# Nanobody mutations at the surface of a DUF3263 protein

The target is a DUF3263 domain-containing protein from Nocardiaceae. The site combines its N-terminal segment with a short helix, rich in acidic and hydrophobic residues, and the loop that follows. All structures and outcomes described here are computational predictions, and none is an experimental measurement.

Target sequence: MDTDSAMIDFAVKWRHWDGGPDEDIFVEFGIPAYQFFFRLRRLLSTHRWHQLTPHLITQLTDICERRLHVPQTRAG

Starting nanobody (VHH): EVQLLESGGGEVQPGGSLRLSCAASGFVSGYILDSWYRQAPGKQREWVSIINSDGEILYAESVKGRFTISRDNAKNTLYLQMSSLRAEDTAVYYCARKVISWDSGGSYSLIYWGQGTLVTVKP

Co-folded model of the target and the binder:
Amino acid sequence: MDTDSAMIDFAVKWRHWDGGPDEDIFVEFGIPAYQFFFRLRRLLSTHRWHQLTPHLITQLTDICERRLHVPQTRAG
Amino acid sequence: EVQLLESGGGEVQPGGSLRLSCAASGFVSGYILDSWYRQAPGKQREWVSIINSDGEILYAESVKGRFTISRDNAKNTLYLQMSSLRAEDTAVYYCARKVISWDSGGSYSLIYWGQGTLVTVKP
Repeated sequence: MDTDSAMIDFAVKWRHWDGGPDEDIFVEFGIPAYQFFFRLRRLLSTHRWHQLTPHLITQLTDICERRLHVPQTRAG
Repeated sequence: EVQLLESGGGEVQPGGSLRLSCAASGFVSGYILDSWYRQAPGKQREWVSIINSDGEILYAESVKGRFTISRDNAKNTLYLQMSSLRAEDTAVYYCARKVISWDSGGSYSLIYWGQGTLVTVKP
């Protein structure tokens, strides 16, 4: 399994827990959570994942933005 | 193609100390994540301490302040210094090396395990 697929699988596994605890991310990938979500966000935006629904891609992207502390509020 | 061999296990009294070693052989290319895990009888294997290629370290809460992980890159050897040992630390201890490729197109996470070394803390 390539590293990109492993990151996607991890994020899918943990999608209902905001992408997973910082410790679990370090245990699995050896990097801090902010680096994991930075890489994951880039991966989701620059790669086509034919096995993921658009809803799941949106969900994972939203998780990345929350974990990176990107402003999430749009009045609406 | 990595082989890991643990040593240093044995019996100790409560409050005692042991130093575990994990000698790695074979070539490693990629991002390295070295770990100690342990497995008590009837329990699932659990991580104890982890050190990455950048030297960043994580400890399980149950061992924080008592165990110290270190790595000698010249000797390709991972260590776990255990102090203030308690009965609940009794387990088979395993070292593990995970090699992660952050380059796209490469295969993946490869994880190598040692065969384990037994640590027994007497009641």

Numbering is sequential along each chain and follows no antibody scheme. Initially, the binder's CDR2 and framework Trp47 cover target Phe26 and Val27, CDR1 meets target Gly30 and Ile31, and CDR3 reaches target Thr3, Glu28 and Phe29. Each round mutates the baseline, meaning the best design so far, and is compared with it.

## CDR1 and CDR3 at the loop and N-terminal segment

Round 1 mutates binder Tyr31 to Val and Ser109 to Trp, and the variant ranks far below the baseline. In CDR1, Tyr31 hydrogen-bonds to the backbone of target Gly30 and rests against Ile31, while Ser109 in CDR3 only grazes target Met1. The variant cannot be placed reliably. Valine lacks the reach and hydroxyl of tyrosine, and tryptophan adds bulk, so either could be responsible.

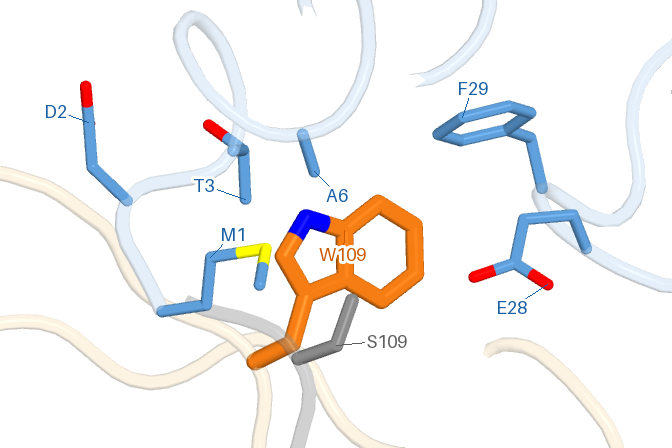
Ser109 to Trp near target Met1, Glu28 and Phe29, with the old side chain gray, the new one orange and target residues blue. In every panel, a dashed line is a polar contact in that particular model; the text counts only contacts that most of the models share.

Round 2, binder Ile32 to Val with Trp102 to Leu, is computed to be strongly unfavorable. Ile32 has no consistent target contact, whereas Trp102 in CDR3 lies against target Thr3, Met7, Phe29, Ile31 and Arg39. No dependable complex emerges, plausibly because leucine covers less of this largely nonpolar patch than an indole ring does.

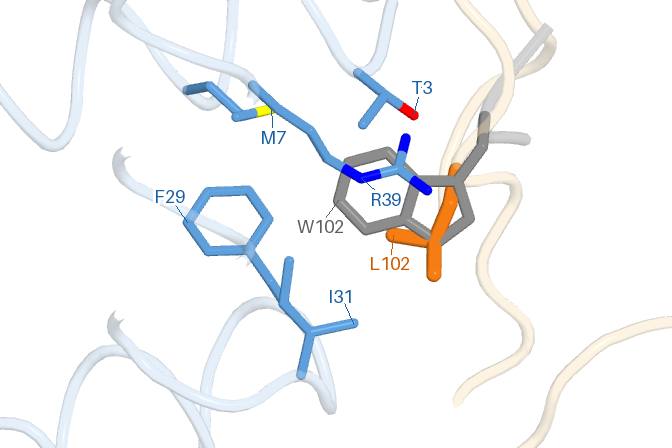
Trp102 to Leu among target Thr3, Met7, Phe29, Ile31 and Arg39.

In round 3, binder Trp102 to Gly and Ser104 to Thr together score far below the baseline. Glycine removes the aromatic side chain entirely and makes the loop more flexible, and the binding mode becomes uncertain. Since Ser104 makes no regular contact, position 102 is the likelier cause.

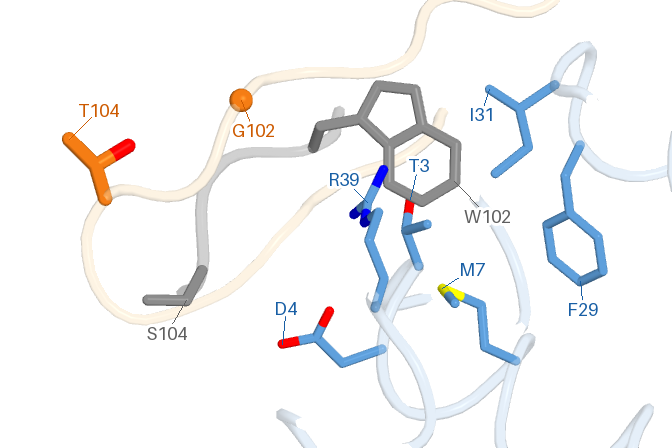
Trp102 to Gly and Ser104 to Thr, with target Thr3, Asp4, Met7, Phe29, Ile31 and Arg39.

Round 4 introduces Gly106 to Ser and Ser109 to Arg in CDR3, leaving the ranking essentially unchanged. Arg109 forms a salt bridge with target Glu28 and hydrogen-bonds to the backbones of Glu28 and Met1. Binder Tyr108 gains a backbone hydrogen bond to target Thr3, while position 106 loses its faint contacts. The cost of stripping water from charged groups may offset the new bonds, and neither mutation is kept.

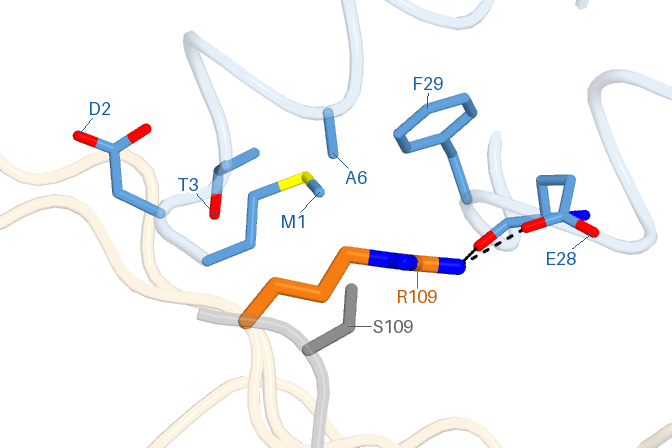
Ser109 to Arg beside target Met1, Thr3, Glu28 and Phe29.

## The surface around target Phe26 and Gly30

Round 5 pairs binder Glu56 to Tyr with Ile100 to Tyr and underperforms heavily in silico. In the baseline, Glu56 of CDR2 leans on target Phe26, and Ile100 of CDR3 on target Phe29. The larger rings may not fit these spaces, although the variant's placement is too uncertain to confirm this.

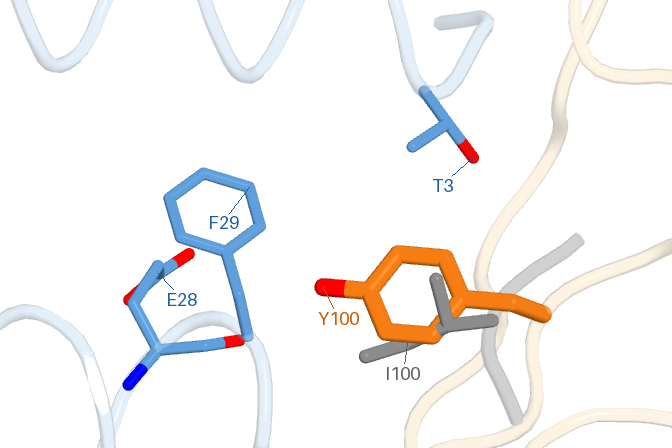
Ile100 to Tyr, with the variant overlaid on the earlier pose, near target Thr3, Glu28 and Phe29.

Round 6 combines binder Leu33 to Lys, Asn52 to Asp and Gly106 to Ala, and ranks much lower. Leu33 originally touches target Gly30, and Asn52 contacts target Phe26 while hydrogen-bonding to the Gly30 backbone. The variant has no well-defined orientation. Burying new charges here is probably costly, and aspartate cannot donate a side-chain hydrogen bond as asparagine can. The starting design remains the baseline.

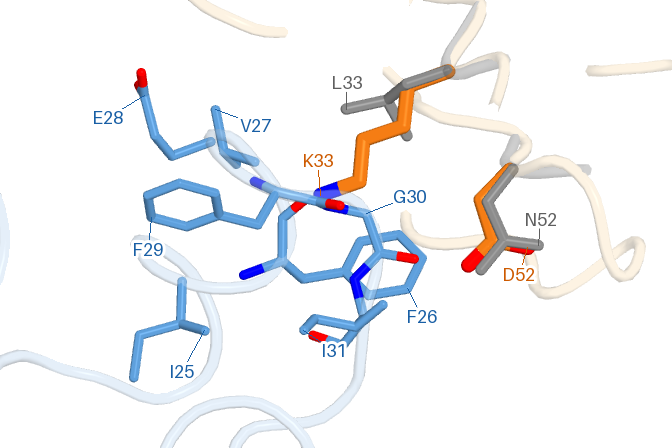
Leu33 to Lys and Asn52 to Asp, superimposed on the earlier pose, along target Ile25 through Ile31.

Round 7 mutates binder Ile50 to Gly and Ser109 to Ile, and the result outperforms the baseline in silico. Ile50 in CDR2 sits against target Phe26 and Val27, whereas Gly50 only brushes Phe26. Binder Leu33 now reaches both residues and Trp47 gains Phe26, suggesting that the vacated space lets the helix settle against these neighbors. Ile109 lightly contacts target Glu28.

The gain comes despite losing the hydrogen bond from binder Tyr31 to target Gly30, the salt bridge from binder Lys98 to target Glu28, and the contact of binder Glu56 with Phe26. Neither mutation is tested alone, and both enter the baseline.

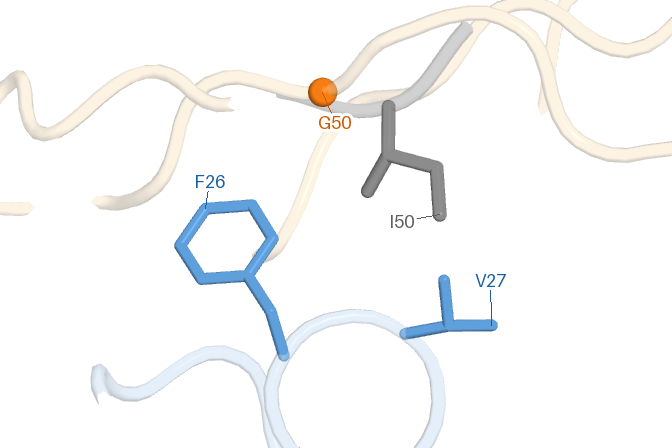
Ile50 to Gly opposite target Phe26 and Val27.

## CDR2 and the patch around target Met7 and Ile31

In round 8, binder Glu56 to Phe with Trp102 to Gln is predicted to bind far more weakly. Phe56 keeps the contact that Glu56 now makes with target Pro32, but polar Gln102 disengages from the patch that tryptophan covers. Binder Tyr31 also loses target Ile31, Ile100 loses target Phe29, and Ser101 loses its backbone hydrogen bond to target Thr3. The ring at 102 therefore appears to hold its neighbors in place.

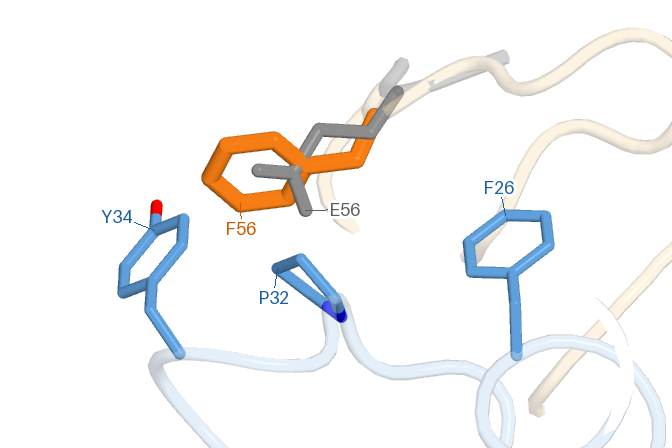
Glu56 to Phe near target Phe26, Pro32 and Tyr34.

Round 9 makes binder Asn52 to Gln and Trp102 to Ala, a combination computed to be highly unfavorable. No reliable arrangement is found. Alanine cannot span the patch from target Met7 to Ile31, and the longer glutamine may misplace the amide that bonds to target Gly30. The round 7 design stays as the baseline.

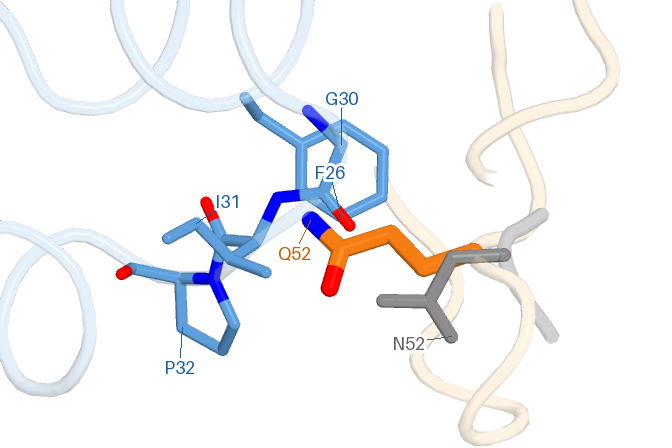
Asn52 to Gln, laid onto the earlier pose, with target Phe26, Gly30, Ile31 and Pro32.

Round 10 brings together binder Tyr31 to His, Trp102 to Phe and Tyr108 to Leu, and scores above the baseline. His31 hydrogen-bonds to the target Gly30 backbone and fits against Gly30 and Ile31. Phe102 gives up target Phe29 but retains Thr3, Met7, Ile31 and Arg39, so a smaller aromatic ring seems sufficient. Leu108, like the tyrosine before it, only skims target Met1 and Thr3. The restored hydrogen bond may contribute, but the effects cannot be separated. All three mutations are carried forward.

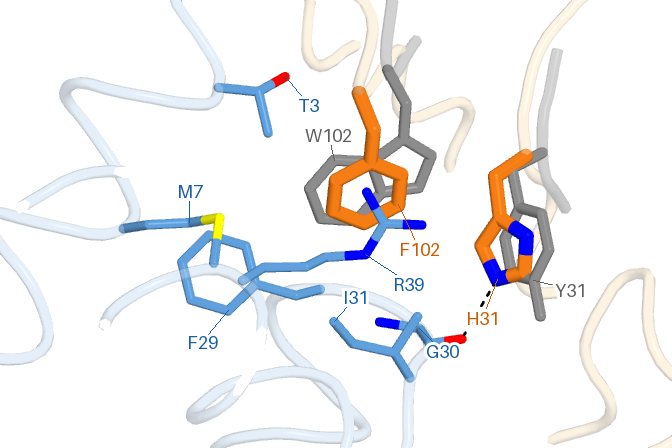
Trp102 to Phe and Tyr31 to His, with target Thr3, Met7, Phe29, Gly30, Ile31 and Arg39.

## The CDR2 face and the CDR3 flank

With binder Tyr59 to Pro and Leu108 to Val, round 11 ranks about level with the baseline. Both positions are peripheral: Pro59 drops a faint contact with target Glu23, and Val108 stays loosely beside the target's N-terminus. Binder Asp103 gains a salt bridge to target Arg39 and Glu56 regains target Phe26, while Trp47 loses target Glu23. These exchanges bring no evident benefit, and the mutations are not retained.

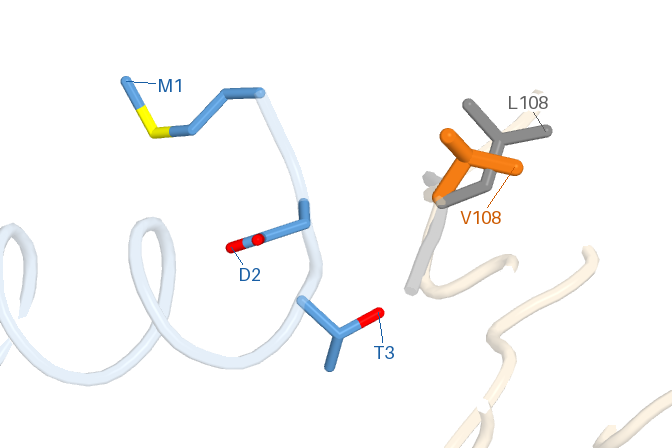
Leu108 to Val beside target Met1, Asp2 and Thr3.

Round 12 mutates binder Gly50 to Trp and Leu108 to Ser, and scores far lower. The nanobody is modelled on a different surface, with Trp50 against target Asp62, Glu65 and Arg66, and Ser108 loosely near target His47 and Arg48. A likely explanation is that tryptophan fills the space that target Phe26 needs in the original orientation.

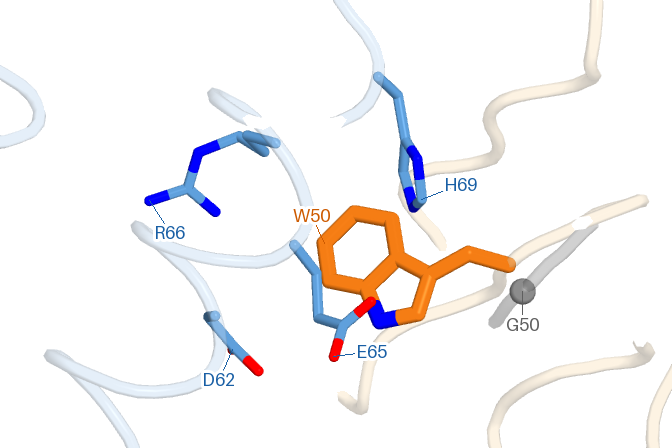
Gly50 to Trp, with the old binder laid onto the new pose, near target Asp62, Glu65, Arg66 and His69.

Round 13, comprising binder Leu33 to Trp, Glu56 to Leu and Ser107 to Arg, underperforms by a wide margin in silico. In the baseline, Leu33 nestles against target Phe26, Val27 and Gly30, Glu56 meets target Pro32, and Ser107 meets target Thr3. Crowding at 33 or 107 is plausible, but there is no trustworthy variant complex in which to check it.

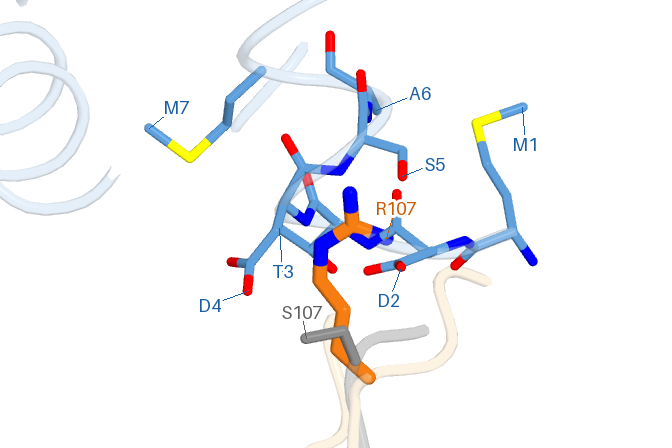
Ser107 to Arg, overlaid on the earlier pose, along target Met1 through Met7.

## The rim near target Glu23, Thr3 and Ile31

Round 14 tests binder Leu58 to His and Ile109 to Phe, and the pair is computed to be unfavorable. His58 keeps target Phe26 but loses leucine's contact with Glu23. Ile109, which in this baseline rests on target Thr3 and Phe29, gives way to a ring that meets Ala6 and Phe29. Either the more polar residue at 58 or the shifted packing at 109 could explain the decline.

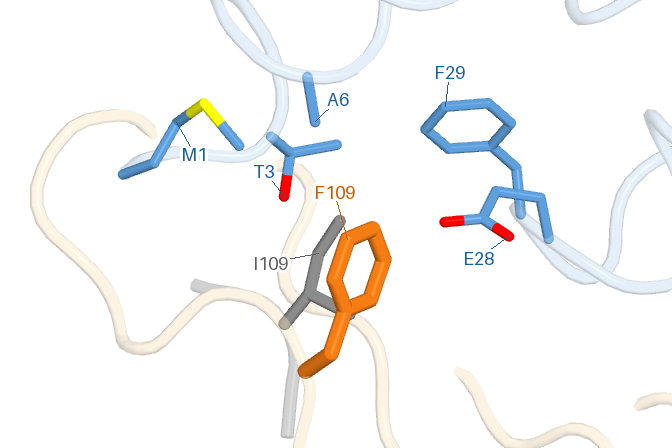
Ile109 to Phe among target Thr3, Ala6, Glu28 and Phe29.

In round 15, binder His31 to Ser, Leu58 to Tyr and Ser104 to Arg rank far below the baseline. Ser31 no longer reaches target Gly30 or Ile31, Tyr58 retains only target Phe26, and Arg104 finds no lasting partner despite nearby target Asp4. CDR3 also loosens: Ile100 leaves target Phe29, and Ser101 and Phe102 both lose target Thr3.

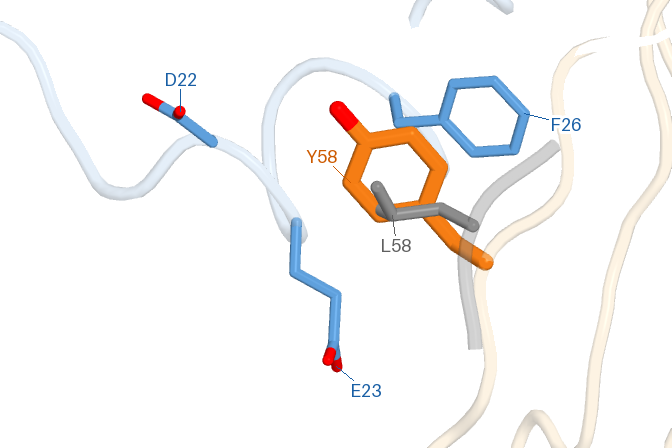
Leu58 to Tyr next to target Asp22, Glu23 and Phe26.

Round 16 combines binder His31 to Ser with Ser104 to Asp and Ile109 to Leu, and is predicted to bind much more weakly. Ser31 and Asp104 make no sustained contact, and Leu109 keeps target Phe29 without Thr3. The same contacts at binder positions 100 to 102 disappear as in round 15. This points to the shared serine at 31, although both rounds also alter position 104.

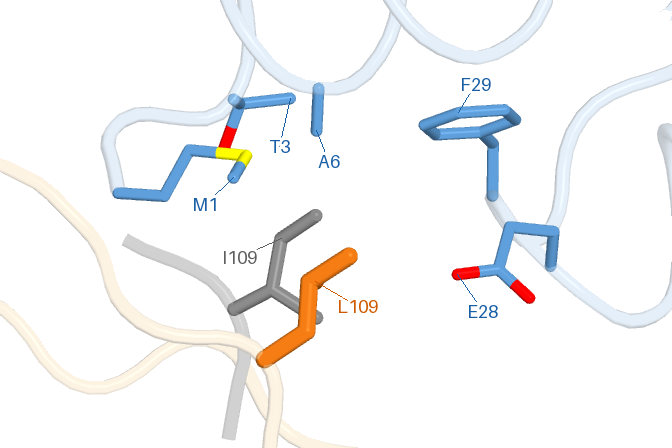
Ile109 to Leu among target Thr3, Ala6, Glu28 and Phe29.

Round 17 mutates binder Ser107 to Leu and Ile109 to Gln, and scores on a par with the baseline. Leu107 only brushes the target's N-terminus, and Gln109 gives up target Thr3 and Phe29. The contacts do not explain why this costs so little. Neither mutation is adopted.

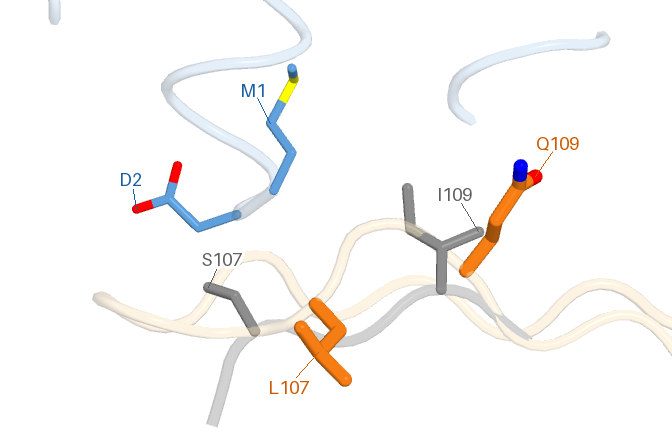
Ser107 to Leu and Ile109 to Gln, with the old binder laid onto the new pose, near target Met1 and Asp2.

## The interface as a whole

The best design overall is that of round 10, carrying Tyr31 to His, Ile50 to Gly, Trp102 to Phe, Tyr108 to Leu and Ser109 to Ile. It ranks far above the start, and its interface is predicted with confidence.

Final nanobody: EVQLLESGGGEVQPGGSLRLSCAASGFVSGHILDSWYRQAPGKQREWVSGINSDGEILYAESVKGRFTISRDNAKNTLYLQMSSLRAEDTAVYYCARKVISFDSGGSLILIYWGQGTLVTVKP

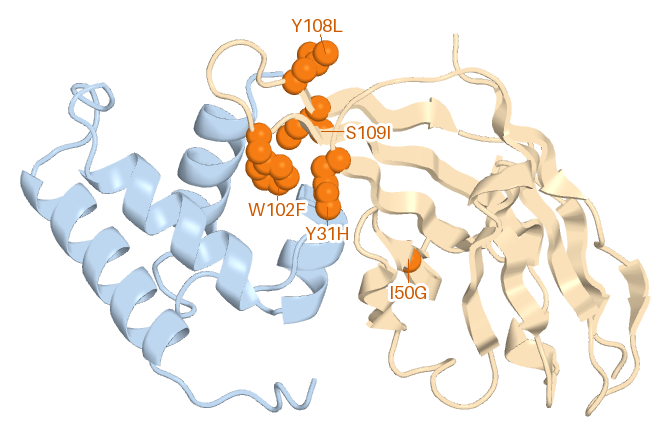
The final complex, with the target pale blue, the binder pale orange and side chains that differ from the start as orange spheres.

The predictions favor an aromatic ring at binder position 102, covering target Thr3, Met7, Ile31 and Arg39. Phenylalanine and tryptophan both serve, whereas every variant with leucine, glutamine, alanine or glycine there ranks far lower. At binder position 31 they favor a ring that can hydrogen-bond to the target Gly30 backbone, such as histidine, over valine or serine. Because mutations always occur in combination, these preferences are inferences.

Around target Phe26 and Val27, the favored binder leaves room at position 50 and surrounds it with hydrophobic Leu33, Trp47 and Leu58. Binder Asn52 bonds to target Gly30, Lys98 pairs with target Glu28, Ile100 covers target Phe29, and the Ser101 backbone bonds to target Thr3. Binder positions 59 and 106 to 109 tolerate some variation, and extra salt bridges at the rim bring no clear computed gain. The predictions argue against large aromatics at 33, 50 or 100, new charges at 33 or 52, and removal of the rings at 31 and 102.